A tyrosine on one of the target's helices sits in the middle of this binding site, with isoleucines, a cysteine and several basic side chains around it. The target is a nuclease-associated modular DNA-binding 1 domain-containing protein from Ruminobacter, possibly a single domain of it.

Target sequence: MTGKKTSITVRGKTFESVSEMCRHYGIGRSRWNNVIRKTGNAEKALELCLSYESDSMKKVSINGMTFNSIIEASAYFGLNPTSVYTKICRHKISAEDAISSLIRNGKAGSEHEDSE

Starting minibinder, 76 residues: SDRERVMRELALHLLRQGSISPRDARYAMRLYRRGVRRGRSIARIFRAIANVLKRRGFREAYRLFLRLARELERDQ

In silico complex, binder last:
């Protein structure tokens, strides 16, 4: 529920509303509400929300495109997420490198019936 | 390397599907981090996680981790 517009200041920036601050940082409003309720401190809540997002929800950037997850990027390129995951784990490479490698090797969702 | 990122995404995927509980997702993350700290292979860690999930009745999550472990083992 969006309550009254109440300004909030975090990390030296003032936002006209909590919703604006959440959009700025890419934070889900529901997660913010849960974390702020438990912490009672806006700076700590922001740090916790960003820590979770920065560790596991890093964006994937490939060919000038940005995706919110490995699964999303895999789906866009027609790749099996399992193949991407195992390539990352086996070769200790980035998600971007794993996906680029699979695209280059013809594992993308393009047709392969007309091999040259 | 994005290995822990893979594990976090797997856990989130399973939670969003309703294929694992929040408590067991946290436990799986703990097993993963402990296994990495002890120098265990990712395949061995995924098998350990799969076995726990099987015992707790999370069959779809079990199958996913077992499949990943088997894939990683094929090129050992």

All structures and outcomes here are computed predictions, and none has been checked by experiment. The tyrosine is Y85, and the starting binder meets it with helices 1 and 4. Each round edits the parent, meaning the best design so far.

Q: Binder R16 in helix 1 grazes target M57, and I42 in helix 3 rests on target C89. Does R16F/I42T weaken or strengthen predicted binding?

A: It weakens it sharply, and the parent stays. The variant has no reliable pose. Threonine may cover C89 less well than isoleucine, though either edit could be responsible.

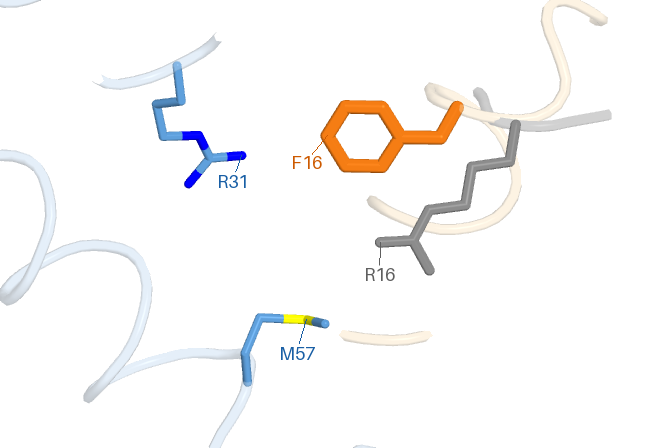
R16F laid onto the parent's pose, with the old side chain gray, the new one orange, and target R31 and M57 blue. Throughout, dashed lines are the polar contacts of just the one model drawn; the text goes by what most predictions agree on, which may be fewer bonds.

Q: Binder P22 in helix 2 has no stable target contact. Where does P22R land relative to the parent?

A: Above it in the predictions, so it becomes the parent. R22 finds no stable partner either, and the contacts leave the gain unexplained.

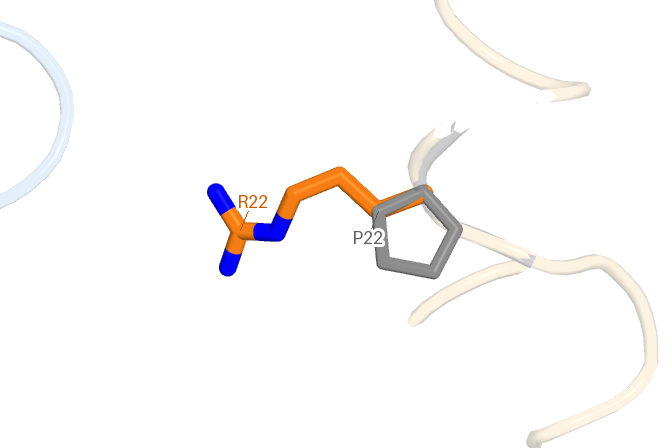
P22R, with the old binder laid onto the new pose and no target residue near enough to draw.

Q: In binder helix 4, L72 lies against target T86, C89 and R90, and D75 also meets R90. Does L72Q/D75L raise, lower or preserve modelled binding?

A: It lowers it greatly and is dropped. No dependable pose emerges. Making a packing leucine polar and removing an acid beside an arginine could both be costly.

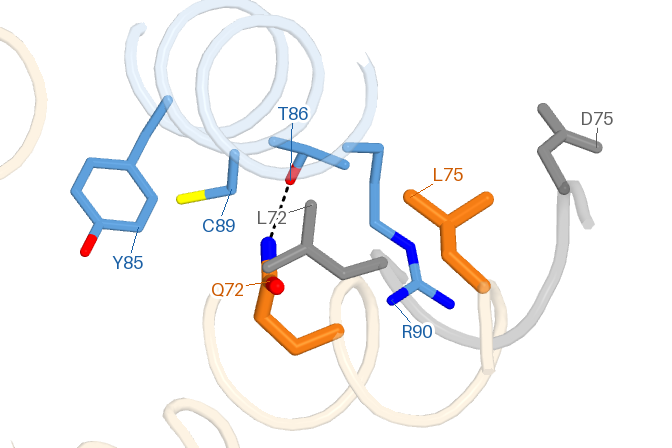
L72Q/D75L with target Y85, T86, C89 and R90.

Q: In binder helix 1, E4 has no lasting contact, while V6 nestles among target Y85, I88 and C89. Is predicted binding gained or reduced with E4K/V6A?

A: Much reduced, so the parent stands. A6 keeps Y85 and I88 but misses C89, and binder E9 loses its hydrogen bond to the target I71 backbone. Alanine probably underfills this hydrophobic patch, although K4, still without a partner, may contribute.

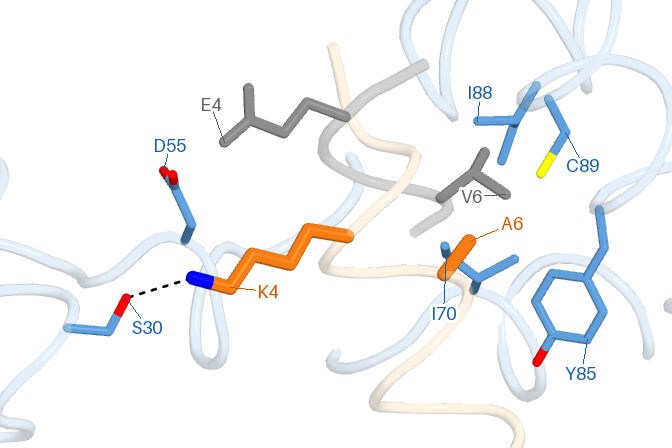
E4K/V6A with target I70, Y85, I88 and C89.

Q: In helix 1, binder D2 touches target S94, hydrogen-bonds to the A95 backbone and lies near the like-charged E96. Binder L10 leans on target Y85. Does D2H/L10Y weaken or strengthen computed binding?

A: It weakens it severely and is discarded. The binder cannot be placed with confidence. Tyrosine may be too bulky beside Y85, but this round does not separate the edits.

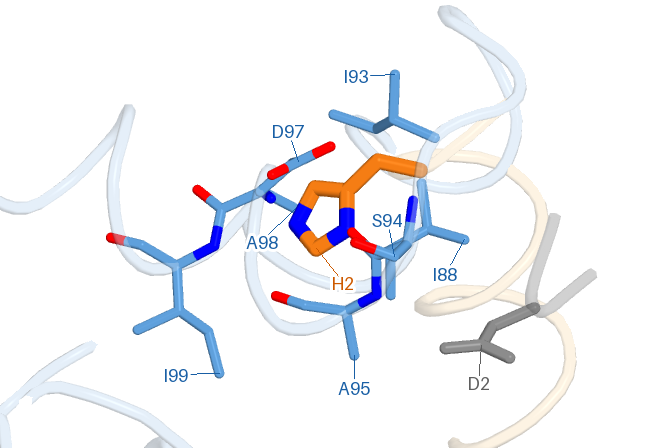
D2H laid onto the parent's pose, with target I93, S94 and A95.

Q: In helix 1, binder R3 hydrogen-bonds to the target C89 backbone and contacts C89 and the positive K92. Binder L12 currently has no stable contact. Where does R3V/L12N land relative to the parent?

A: Above it, as modelled, and both edits carry forward. V3 fits against target I88, C89 and K92, while N12 meets target S51 and Y52 and hydrogen-bonds to the Y52 backbone. Binder R8 gains a salt bridge to target E53, and binder L15 reaches target L50 and S51. Relieved repulsion and a wider interface may both help.

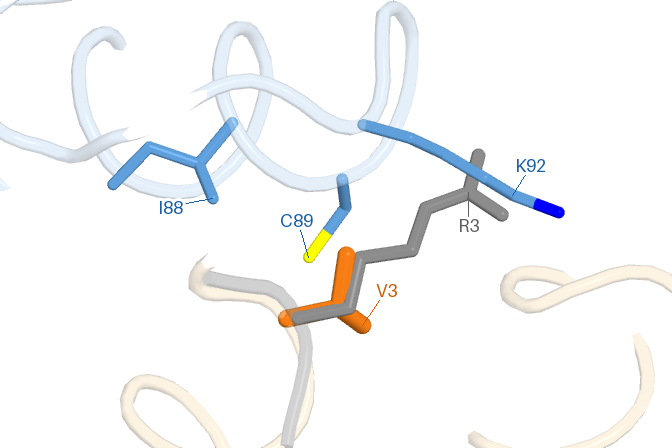
R3V with target I88, C89 and K92, the old binder laid onto the new pose.

Q: Binder R16 now contacts target E47 and makes a backbone hydrogen bond to target R11. In helix 4, binder R67 brushes target T82. Does R16N/R67N raise, lower or preserve predicted binding?

A: It roughly preserves it, and the parent is kept. N16 grazes target L50, N67 grazes T82, and binder N12 and L15 lose target S51. Neither arginine seems essential.

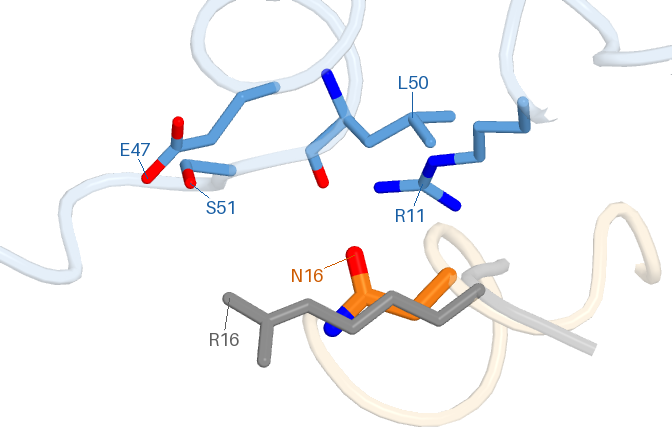
R16N with target R11, E47, L50 and S51.

Q: In helix 1, binder R5 lies along target K58 and I70 and hydrogen-bonds to the K58 backbone. Binder E9 contacts target S69 and I70, hydrogen-bonding to Y85 and the backbone of I70 and I71. Is modelled binding gained or reduced with R5M/E9F?

A: Heavily reduced, and the edits are dropped. No reliable pose remains, plausibly because neither hydrophobic side chain can replace those hydrogen bonds.

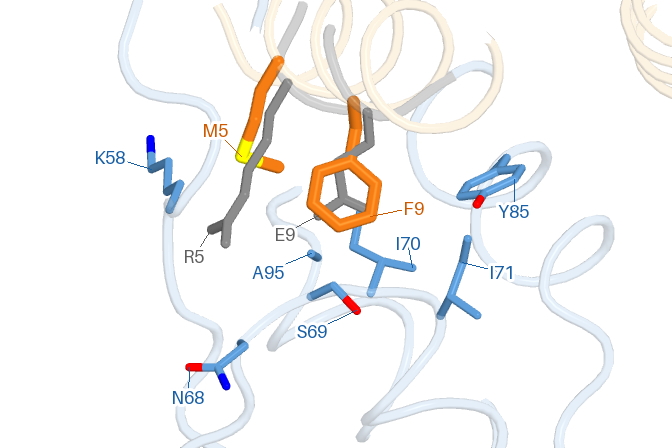
R5M/E9F with target K58, S69, I70, I71 and Y85.

Q: Binder E9 holds those same hydrogen bonds, and binder D75 forms a salt bridge with target R90. Does E9F/D75W weaken or strengthen expected binding?

A: It weakens it drastically, so the parent stays. The pose is again uncertain. Both edits exchange a well-paired acid for a large aromatic, and either could spoil the fit.

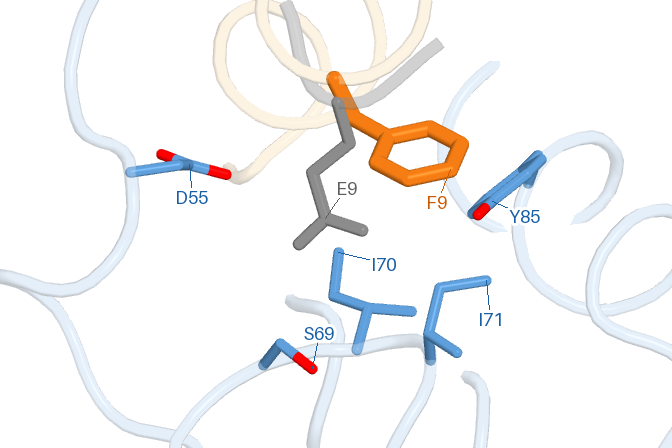
E9F with target S69, I70, I71 and Y85.

Q: Binder L10 rests on target Y85, and binder R22 now sits near the like-charged target R31. Where does L10Y/R22Q land relative to the parent?

A: Below it in the predictions, and it is set aside. Y10 holds no stable contact, while Q22 only skims target Y25, G26, C49, L50 and S51. Both variants carrying L10Y fall behind, suggesting that leucine suits Y85 better, though the edit never appears alone.

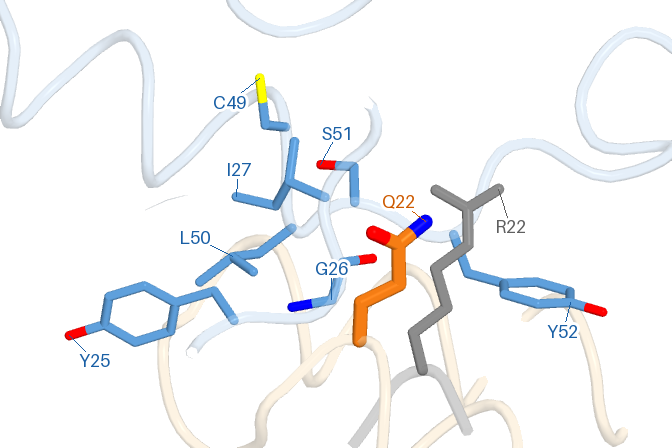
R22Q with target Y25, G26, C49, L50 and S51.

Q: In helix 4, binder R67 grazes target T82, and binder E71 makes a backbone hydrogen bond to target R90. Does R67Q/E71S raise, lower or preserve computed binding?

A: It about preserves it, and the parent remains. Q67 hydrogen-bonds to T82 and S71 to target T86, while binder L15 loses target S51 and Y52. The new bonds may merely replace bonds to water.

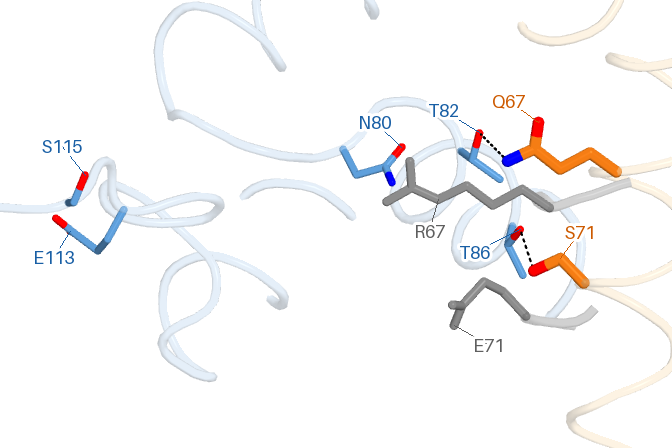
R67Q/E71S with target N80, T82 and T86.

Q: Binder R5 contacts target K58 and I70, while binder E9 hydrogen-bonds to target Y85 and the backbone of I70 and I71. Is predicted binding gained or reduced with R5D/E9D?

A: Gained, making this the parent. D5 forms a salt bridge with K58, and D9 keeps the hydrogen bonds while also packing against Y85. Binder D2 shifts onto target K92 and I93, and binder R67 settles on target T82, though V3 loses target I88. An opposite charge beside the lysine and a snugger, shorter acid are both plausible causes.

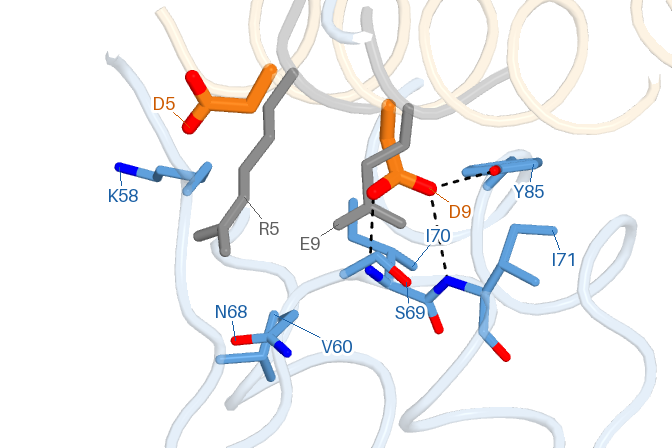
R5D/E9D with target K58, S69, I70, I71 and Y85.

Q: Binder D2 touches target K92 and I93. Binder R22, near target R31, now hydrogen-bonds to the backbone of target C49 and S51. Does D2E/R22M weaken or strengthen modelled binding?

A: Neither; it holds about steady, and the parent stays. E2 keeps the same partners, M22 lies on target L50 and Y52, and binder R33 gains a salt bridge to target E53. The hydrogen bonds of R22 appear replaceable.

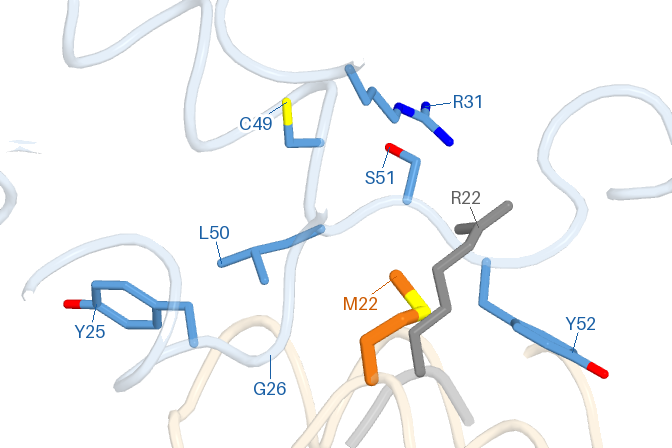
R22M with target R31, C49, L50, S51 and Y52.

Q: Binder N12 hydrogen-bonds to the backbone of target Y52, and binder R22 to that of target C49 and S51. Where does N12M/R22L land relative to the parent?

A: On par, as computed, and it is not adopted. M12 meets target E53, S54 and M57, and L22 meets target G26. New packing may offset the lost hydrogen bonds.

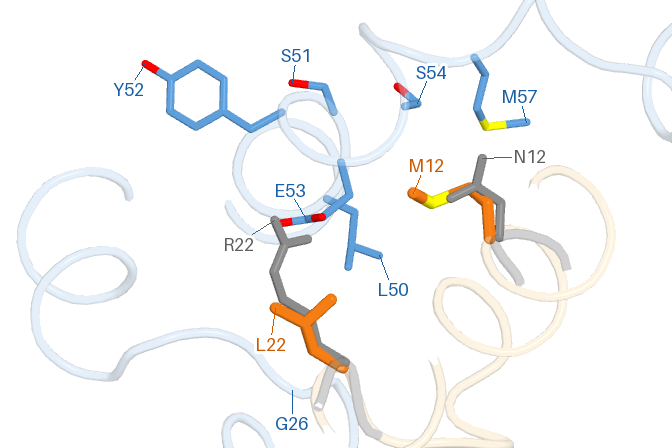
N12M/R22L with target G26, Y52, E53, S54 and M57.

Q: Binder H13 in helix 1 covers target I71, and L68 in helix 4 presses on target T82 and Y85. Does H13S/L68K raise, lower or preserve predicted binding?

A: It lowers it steeply and is discarded. No trustworthy pose results. Serine may be too small to cover I71, and lysine would bring a charge into the packing around Y85.

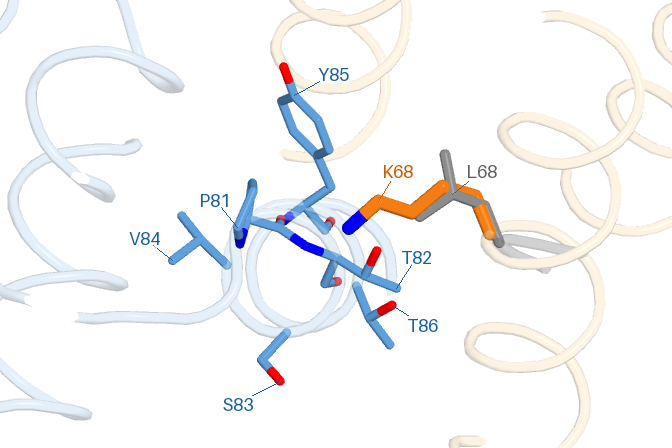
L68K laid onto the parent's pose, with target T82, Y85 and T86.

Q: Binder D2 contacts target K92 and I93, and L64 in helix 4 just reaches target T82. Is expected binding gained or reduced with D2K/L64M?

A: Neither; it is about unchanged, and the parent stands. K2 keeps both partners and adds target S94, M64 brushes target Y85, and binder L10 gains a backbone hydrogen bond to Y85. Charge at position 2 seems to matter little.

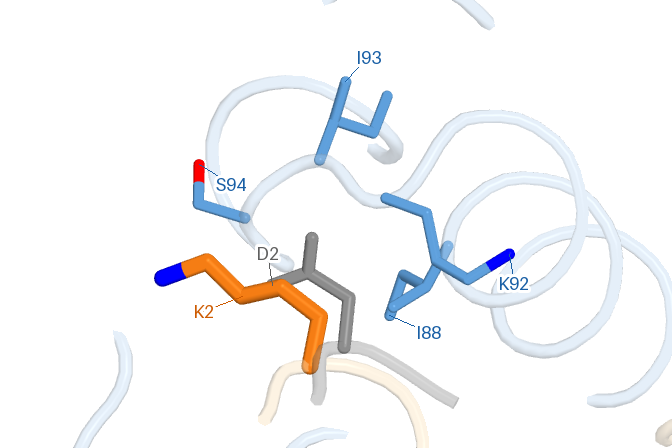
D2K with target I88, K92, I93 and S94.

Q: Binder D2 still lies on target K92 and I93, and binder L64 still grazes target T82. Does D2P/L64A weaken or strengthen computed binding?

A: It strengthens it, and both edits carry forward. P2 keeps the same partners, and A64 has no stable contact. Binder L10 again gains its bond to target Y85, E71 replaces L68 against target T82, and L72 loses target R90. These contacts do not clearly explain the gain. Proline may stabilize the start of helix 1, but alanine could also contribute.

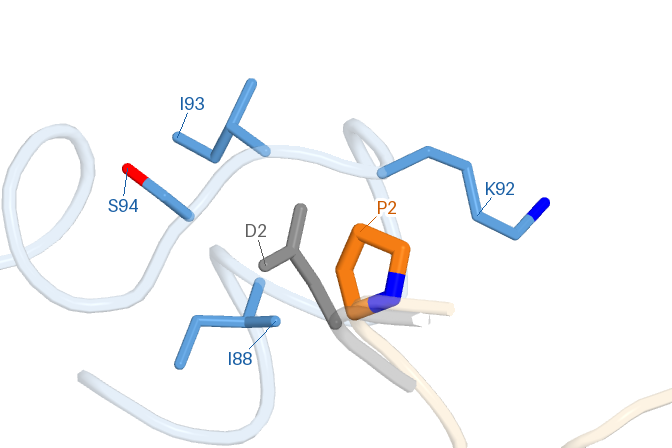
D2P with target I88, K92, I93 and S94.

Q: Binder D5 forms a salt bridge with target K58, and binder R67 rests on target T82. Where does D5P/R67H land relative to the parent?

A: Below it, as modelled, so the parent is kept. H67 retains T82, but P5 only skims target I70. The lost salt bridge is a likely cost, and proline farther into the helix may distort it.

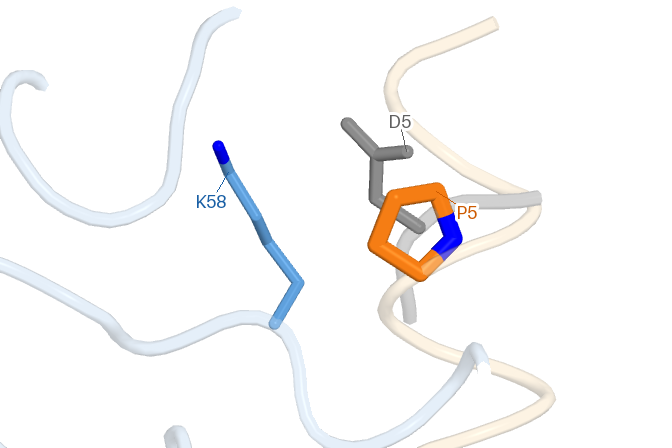
D5P with target K58.

Q: Binder V6 sits among target Y85, I88 and C89, while R23 in helix 2 has no lasting contact. Does V6Y/R23S raise, lower or preserve predicted binding?

A: It lowers it greatly and is dropped. The variant finds no reliable pose. Tyrosine probably overfills the space that alanine seemed to underfill, although neither edit is tried alone.

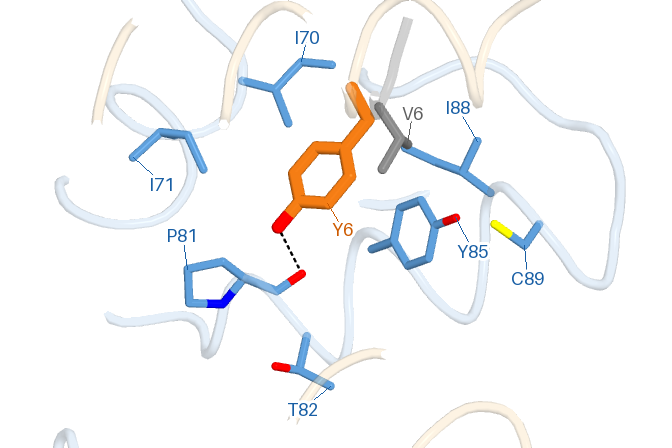
V6Y with target I70, Y85, I88 and C89.

The best design overall carries D2P/R3V/R5D/E9D/L12N/P22R/L64A. It is predicted to bind far better than the start, and its interface is modelled with confidence.

Final sequence: SPVEDVMRDLANHLLRQGSISRRDARYAMRLYRRGVRRGRSIARIFRAIANVLKRRGFREAYRAFLRLARELERDQ

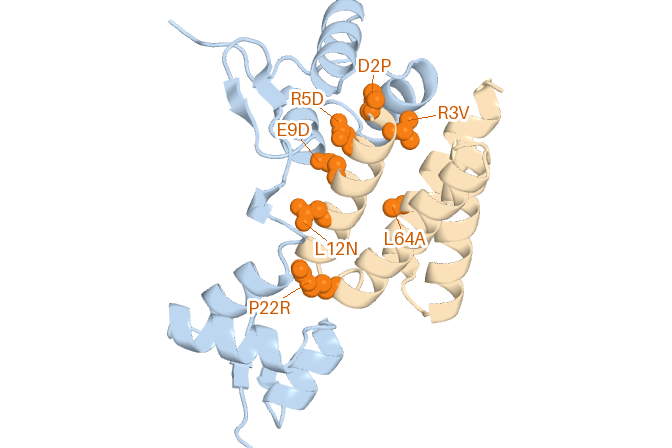
The final complex, with the target pale blue, the binder pale orange, and side chains that differ from the start as orange spheres.

The predictions favor a binder built around target Y85 and C89, though paired edits make most single-position preferences inferences. Medium-sized hydrophobic side chains suit this centre: binder V6, L10 and L68 against Y85, and binder V3 and L72 against C89. Binder H13 covers target I71 nearby. Acids suit the surrounding polar groups, with binder D9 at target Y85 and the backbone of I70 and I71, D5 facing target K58, and D75 facing target R90.

Binder positions 2, 12, 22, 64, 67 and 71 accept more variety, and the best design pairs proline at 2 with alanine at 64. The predictions argue against shrinking or enlarging V6, putting aromatics at 9 or 10, placing proline at 5, making 42, 68 or 72 polar, and giving up the acid at 75.